Side-chain replacements in an antibody Fv against a bacterial glutathione S-transferase

The target was a bacterial glutathione S-transferase, or possibly one domain of it: MAEGLKLADCINETCPWSGEPVSADSLIVYQDNVVGFCNPGCRDKFQKAVQLFDGIASQRPGEAN

The starting Fv, numbered sequentially along each chain, was: VH: QLQLQESGPGLVKPSETLTLTCTVSGGSISKIFVWWVWIRQPPGKGLEWIGHIFNGIIAIYNPSLKSRVTVSVDTSKNQFSLKLNSVAATDTALYYCARAEFTKGTPGFAIWGQGTLVTVSS VL: QSALTQPASVSGSPGQSITISCTGTSSDMGKSLLVSWYQQHPGKAPELMIYKVSERPSGVSDRFSGSKSGNTASLTISGLQAEDEADYYCSSLNSGGNWVFGGGTKLTVL

Structure prediction before any mutation:
């Protein structure tokens, strides 16, 4: 599955979890922005945290974010 | 002109819970891609990171304080807060709140509150 | 006991250059690009002087420069002036996601 995400499009240069440089293999789209991490583990950690947060928010009808 | 202002008690008794609040003005606490941070400085000593909440979602704490500390956000009041349980004399310090961005801009602690002194008196 | 080691004090004369070192472990310093330096005058909040190892925020004099080699970051202040007399702290985001600070350096301008 090609993603088409490019390192040059990242809003960040350093991983928010480690301060290490962003890697091209660890990119995601979050709220219409390309966000990068230093490795796939850090990216997956962020995705899991967002999914958990969104799951809690969706259990409360009538709110977004 | 984003500004941060700490508020809370100046004096706390040992074993009690310290609660501090940082009020954000000129900007939104709901801004994503930022760290909302608590840092303290004992009188005459260096800076110590207490913890932060990243992107309004993910809290991370100094391991030495992790069992006693909680950082939270109140979007309705445009504030974030620090709770530190079971305080002792060694928790006497000047407490700062700060903001950092993780985007390509300035990812250091560019914006600080003025600091609020908390004394733990036995 | 700070995660990052700085000299306790450094001094210099007006017009000279001085360098403040900041050394940590590989996990605290060696891999991070989120290395920053703060200046703190008495009674004031710290002020960001250098971020991302060597970048200056708008409004910070180009007399301040930063670098990093291995586990050691350095802040250099050239053309030393009286107002540079302050405490200086380095900081890094470590591999565990924790911000760490140096113990601070008191700069005296003689």
């Amino acid at each position: 599955m090609a993603e088409g995400l490019k390192l040059a499009d990242c809003i960040n240069e350093t991983c928010p979890w480690s301060g290490e440089p962003v890697s091209a293999d660890s990119l995601i789209v979050y709220q219409d922005n390309v966000v990068g991490f230093c490795n796939p583990g850090c990216r997956d950690k962020f995705q899991k945290a967002v999914q958990l947060f969104d799951g809690i928010a969706s259990q409360r009808p009538g709110e977004a974010n | 002109q984003l500004q941060l202002q700490e508020s809370g008690p100046g004096l706390v008794k040992p074993s009690e819970t310290l609660t501090l609040t940082c009020t954000v003005s000129g900007g939104s606490i709901s801004k994503i891609f930022v760290w909302w941070v608590w840092i303290r400085q004992p009188p005459g000593k260096g800076l110590e990171w207490i913890g932060h909440i990243f992107n309004g979602i993910i809290a991370i704490y100094n391991p030495s304080l992790k069992s006693r500390v909680t950082v939270s956000v109140d979007t309705s009041k445009n504030q974030f807060s620090l709770k530190l349980n079971s305080v002792a004399a060694t928790d006497t310090a000047l407490y700062y709140c700060a903001r950092a961005e993780f985007t390509k801009g300035t990812p250091g602690f560019a914006i600080w509150g003025q600091g609020t002194l908390v004394t733990v008196s036995s | 006991q700070s995660a990052l080691t700085q000299p306790a004090s450094v001094s210099g004369s007006p017009g000279q250059s001085i360098t403040i070192s900041c050394t940590g472990t590989s996990s605290d310093m060696g891999k991070s690009l989120l290395v920053s330096w703060y200046q703190q005058h008495p009674g004031k909040a710290p002020e960001l002087m250098i971020y991302k190892v060597s970048e200056r925020p708008s409004g910070v004099s180009d007399r301040f420069s930063g670098s990093k080699s291995g586990n050691t970051a350095s802040l250099t202040i050239s053309g030393l002036q009286a107002e540079d007399e302050a405490d200086y702290y380095c900081s890094s985001l470590n591999s565990g996601g924790n911000w760490v600070f140096g113990g601070g350096t008191k700069l005296t301008v003689l």

All structures and outcomes here were computed rather than measured, and real binding may differ.

The first variant, VL G97S, was predicted to be helpful. Gly97 had formed a backbone-to-backbone hydrogen bond with target Trp17. Serine kept that bond, added another to the Trp17 backbone and packed against the residue, which VL Leu93 now also reached. A small hydroxyl-bearing side chain seemed to suit this loop, and the variant became the parent, the design on which further replacements were made.

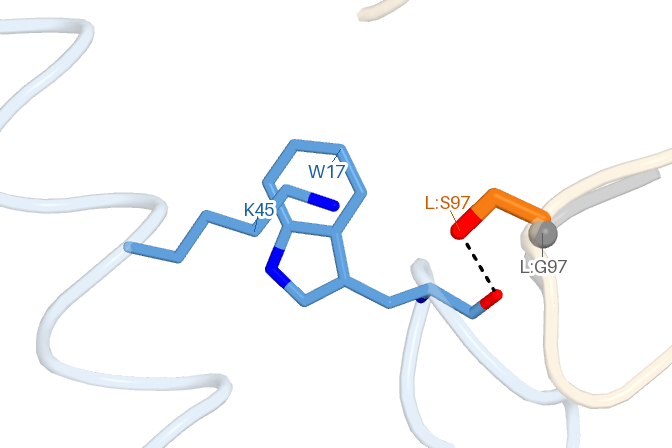
VL G97S, with the old residue in gray, the new side chain in orange and target Trp17 and Lys45 in blue. In every panel, a dashed line is a polar contact in that particular model; the text goes by what most predictions agree on, which may be fewer bonds.

VH I32L left computed binding about level. Both isomers rested against target Gln31, so moving the branch point apparently offered nothing new. The parent kept isoleucine.

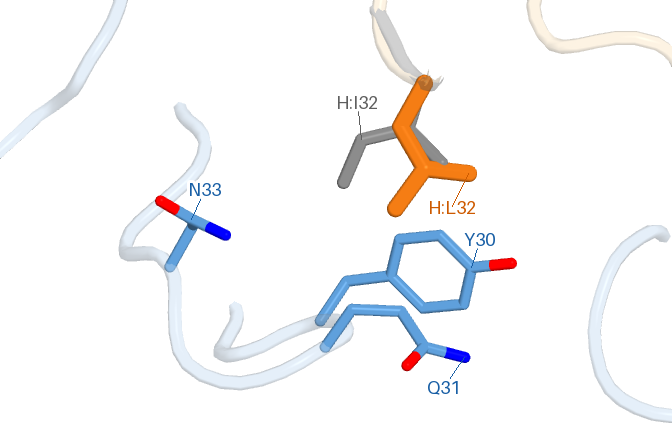
VH I32L beside target Tyr30, Gln31 and Asn33.

With VH F102L and VL G96D together, computed binding went up sharply. In CDR-H3, Phe102 had contacted target Asn12 and Pro16, and the smaller leucine reached Thr14 as well. VL position 96 only grazed target Trp17, before and after. CDR-H1 also shifted: VH Ile32 exchanged target Gln31 for Tyr30 and Asn33, and VH Phe33 exchanged target Ile11 and Tyr30 for Asn12. Leucine may have fitted the target loop better than a flat ring, but neither replacement was tested alone. Both passed into the new parent.

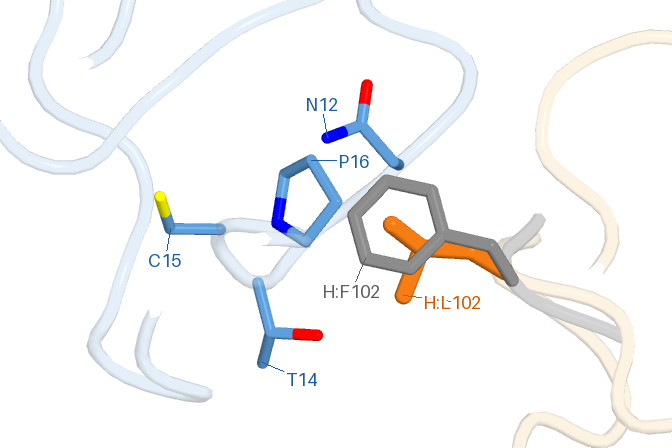
VH F102L with target Asn12, Thr14, Cys15 and Pro16.

VH W35Q was predicted to be harmless. Tryptophan had packed against target Pro16, which glutamine scarcely reached, and VH Leu102 lost target Asn12. New contacts from VH Phe54 to target Trp17 and Phe46 may have compensated. The parent was retained.

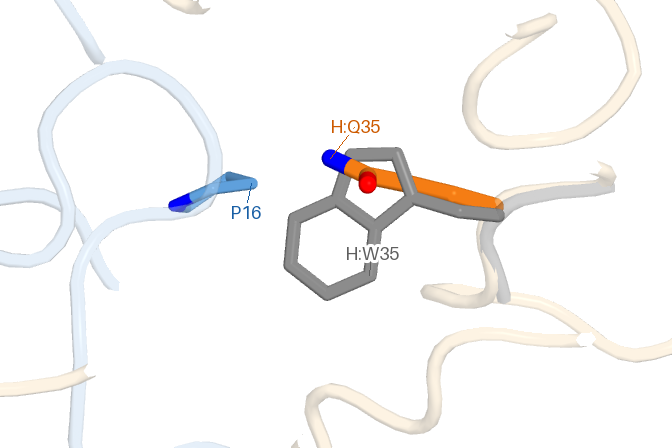
VH W35Q next to target Pro16.

The pairing of VH I57T with VL S32V was strongly disfavored by the calculation. Threonine, like isoleucine, lay against target Phe53. VL Val32 packed against target Gly19, which serine had only brushed, while VL Lys31 gained a salt bridge to target Glu20 and VL Leu93 met target Pro16. These gains did not explain the result. A polar hydroxyl beside the aromatic Phe53 may have been costly, but either replacement could have been responsible, and neither was kept.

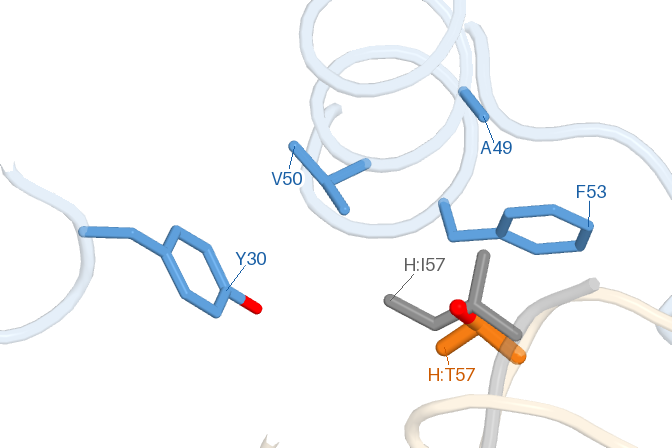
VH I57T facing target Tyr30, Ala49, Val50 and Phe53.

Computed binding went down steeply with VH W35I. The variant could not be placed reliably on the target, so the fate of the contact with target Pro16 was unknown. Because glutamine had been tolerated, loss of the ring alone was an unlikely cause; isoleucine's branching close to the backbone may have fitted poorly. Tryptophan stayed.

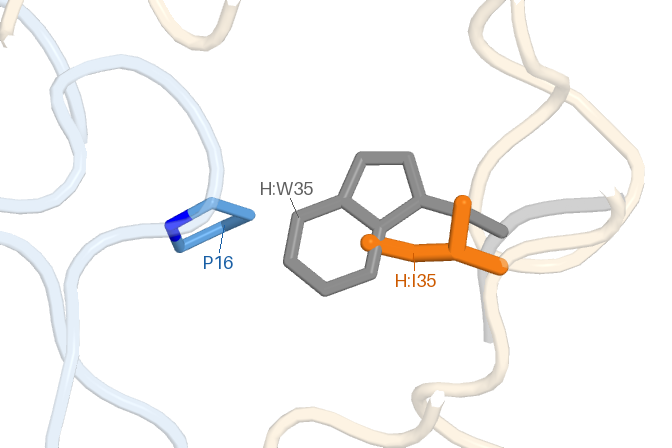
VH W35I with target Pro16.

The calculation favored VH I57F. Where isoleucine in CDR-H2 had reached only target Phe53, phenylalanine also covered Ala49 and Val50 on the same helix. Burying more of this nonpolar face probably outweighed the loss of a hydrogen bond from VH Lys104 to the backbone of target Cys10. This variant became the parent.

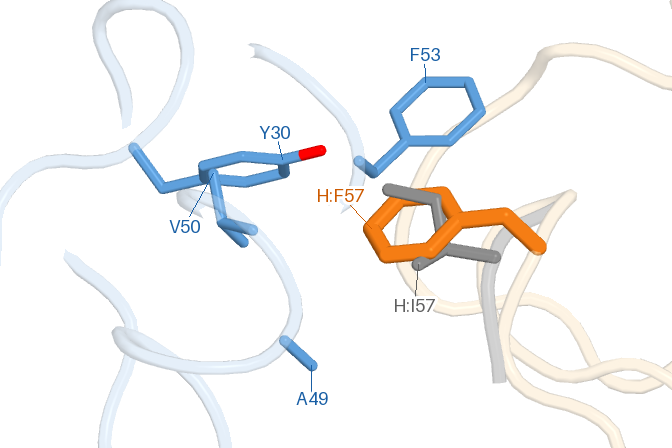
VH I57F beside target Tyr30, Ala49, Val50 and Phe53.

A variant combining VH F57V and VL S97G was predicted to be very harmful. Valine held on to target Phe53 but gave up Ala49 and Val50, and glycine kept only its backbone bond to target Trp17. VH Phe33 also lost target Pro16, and VL Leu93 lost target Ser18. Shrinking both side chains presumably loosened both patches, and the parent stood.

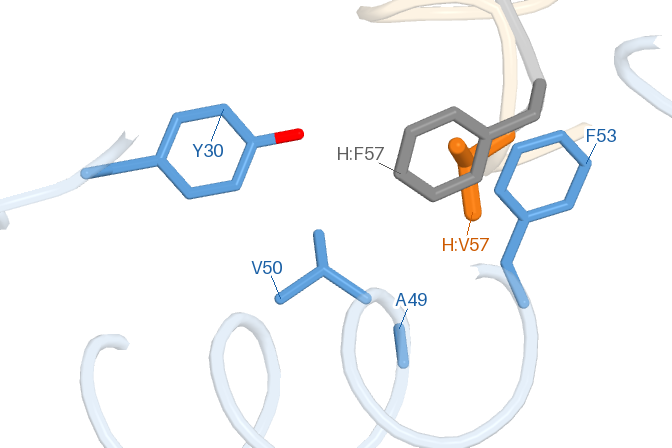
VH F57V with target Tyr30, Ala49, Val50 and Phe53.

VH N55W sent computed binding far down. Asparagine had hydrogen-bonded to target Tyr30 while leaning on Phe46. Tryptophan touched Tyr30, Val35 and Phe46 but lacked the bond. Nearby, VH Ile32 lost target Asn33, and VH Phe33 traded target Phe46 for Ile11. The bulky ring apparently could not repay the missing polar interaction and the disturbance to its neighbors, and it was not adopted.

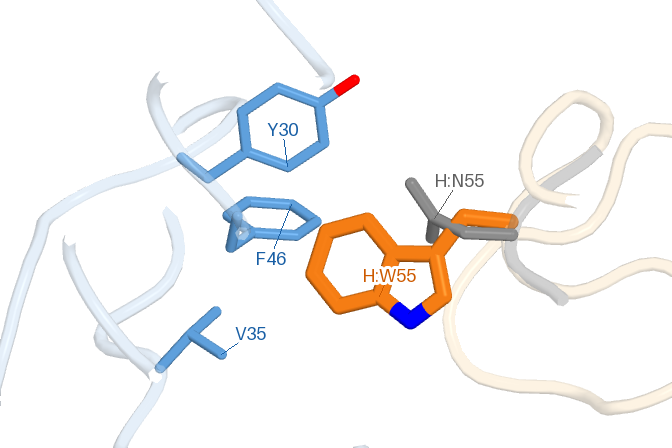
VH N55W among target Tyr30, Val35 and Phe46.

VH F54M was disfavored by the calculation. Methionine preserved the contact with target Pro16, but VH Asn55 lost its bond to target Tyr30 and its packing with Phe46, and VH Ile58 lost target Ala49. The rigid ring may have braced CDR-H2 in a way that a flexible chain could not. Phenylalanine remained in the parent.

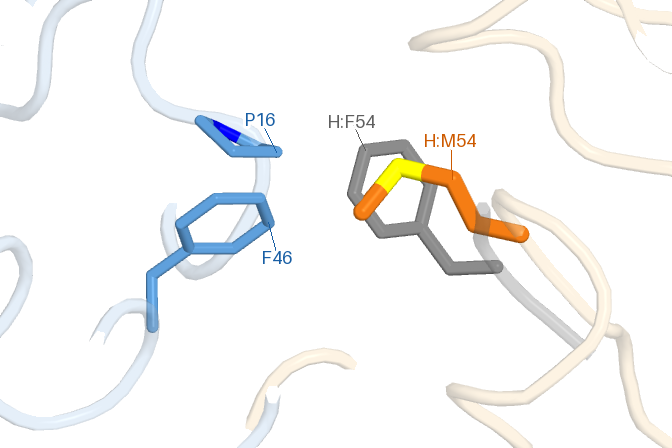
VH F54M near target Pro16 and Phe46.

VL S95G made little difference to computed binding. Serine and glycine both merely skimmed target Trp17 and Ser18, so there was probably little to lose. The replacement was not carried forward.

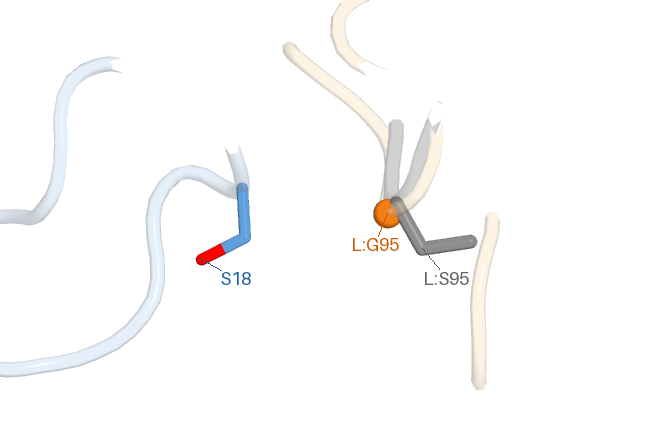
VL S95G near target Ser18.

Together, VL S32R and L33I were predicted to be harmful. Arginine turned a marginal contact into a salt bridge with target Glu20 and a hydrogen bond to the Ser18 backbone. Isoleucine kept leucine's packing against target Thr14 and Pro21 but lost the backbone bond to Gly19. VL Lys31 and Leu93 also parted from target Glu20 and Ser18, respectively. The backbone pairing may have been worth more than the new polar contacts, although the two replacements were not separated. The parent was unchanged.

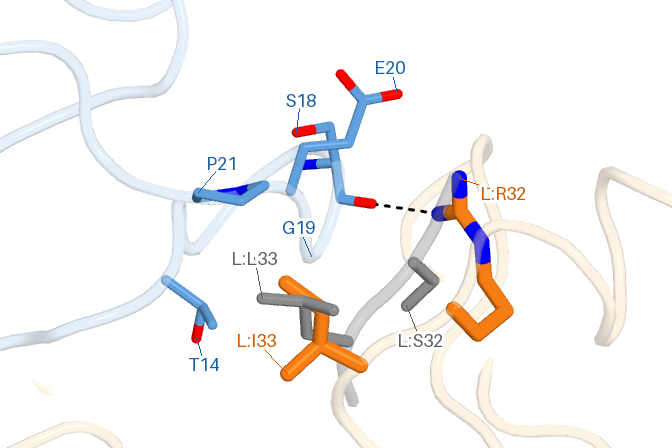
VL S32R and L33I with target Thr14, Ser18, Gly19, Glu20 and Pro21.

The calculation was largely indifferent to VL S95K. Serine had lain at the fringe of target Trp17 and Ser18, and lysine grazed Trp17 and Glu20 without forming a salt bridge. Mere proximity to an opposite charge seemed insufficient, and serine was kept.

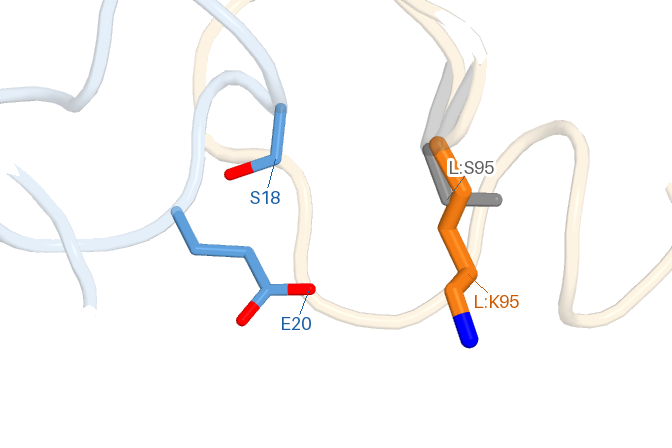
VL S95K near target Ser18 and Glu20.

When VH F57I was combined with VL S97G, computed binding went down. These reversions removed the packing against target Ala49 and Val50 and serine's extra contacts with Trp17. VH Lys104 regained its bond to target Cys10, evidently without making up the difference. The drop was smaller than with valine at VH position 57, consistent with a preference for nonpolar bulk there. Neither reversion was kept.

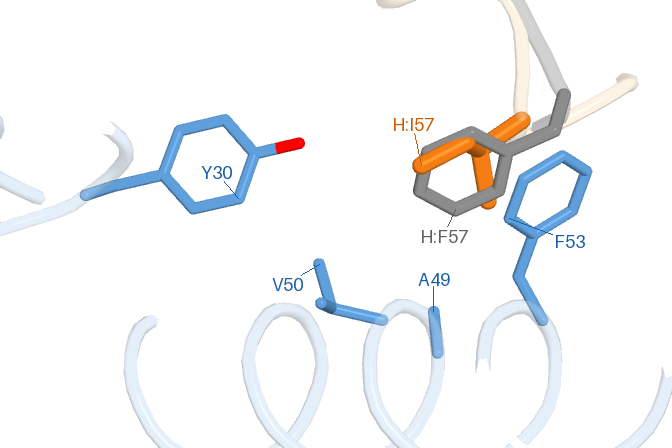
VH F57I facing target Tyr30, Ala49, Val50 and Phe53.

VL D96A was predicted to be harmless. Neither residue made more than glancing contact with target Trp17, so the charge appeared dispensable. This pointed toward VH F102L as the source of the earlier joint gain, although a benefit from simply replacing the flexible VL Gly96 remained possible. The parent kept aspartate.

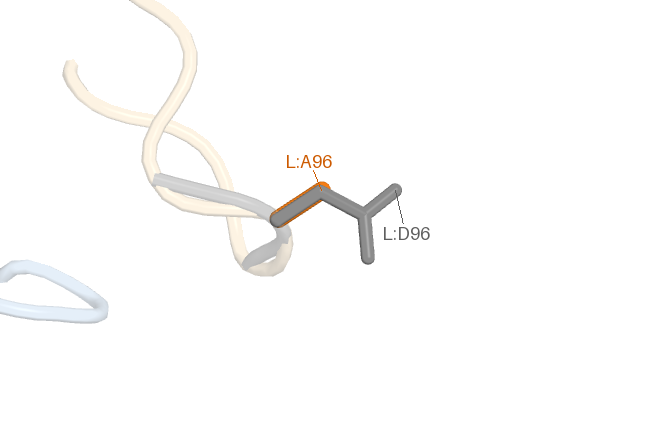
VL D96A, with no target residue close enough to be drawn.

The best design carried VH I57F and F102L with VL G96D and G97S. Its computed binding was far above that of the starting Fv, and its interface was predicted with confidence.

Its sequence was: VH: QLQLQESGPGLVKPSETLTLTCTVSGGSISKIFVWWVWIRQPPGKGLEWIGHIFNGFIAIYNPSLKSRVTVSVDTSKNQFSLKLNSVAATDTALYYCARAELTKGTPGFAIWGQGTLVTVSS VL: QSALTQPASVSGSPGQSITISCTGTSSDMGKSLLVSWYQQHPGKAPELMIYKVSERPSGVSDRFSGSKSGNTASLTISGLQAEDEADYYCSSLNSDSNWVFGGGTKLTVL

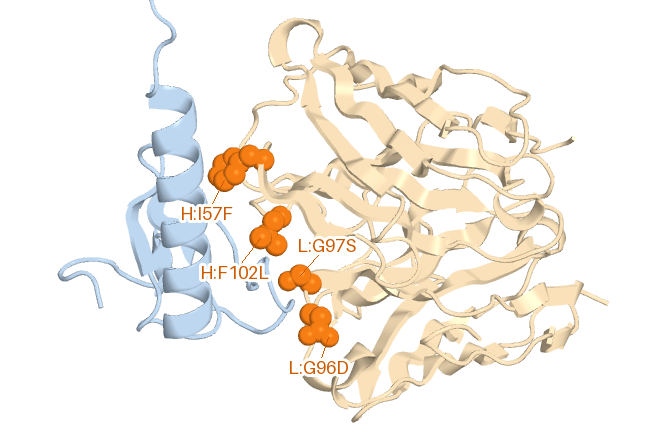
The final complex, with the target in pale blue, the Fv in pale orange and the side chains that differ from the start as orange spheres.

Overall, the predictions favored nonpolar cover for the target's helix and backbone hydrogen bonds along its loop. On the helix, this meant an aromatic ring at VH position 57 across target Ala49, Val50 and Phe53, with VH Asn55 resting on target Phe46 and bonding to the nearby Tyr30. Around target Pro16, it meant phenylalanine at VH position 54, tryptophan or glutamine at VH 35 and probably leucine at VH 102. Farther along the loop, the favored arrangement had VL Ser97 bonded to target Trp17 and VL Leu33 paired with target Gly19. VL positions 95 and 96 tolerated varied side chains.

The calculation disfavored isoleucine at VH 35, methionine at VH 54 and tryptophan at VH 55, as well as variants with a smaller residue at VH 57. Added contacts did not raise predicted binding when the hydrogen bond to target Tyr30 or Gly19 was lost in exchange.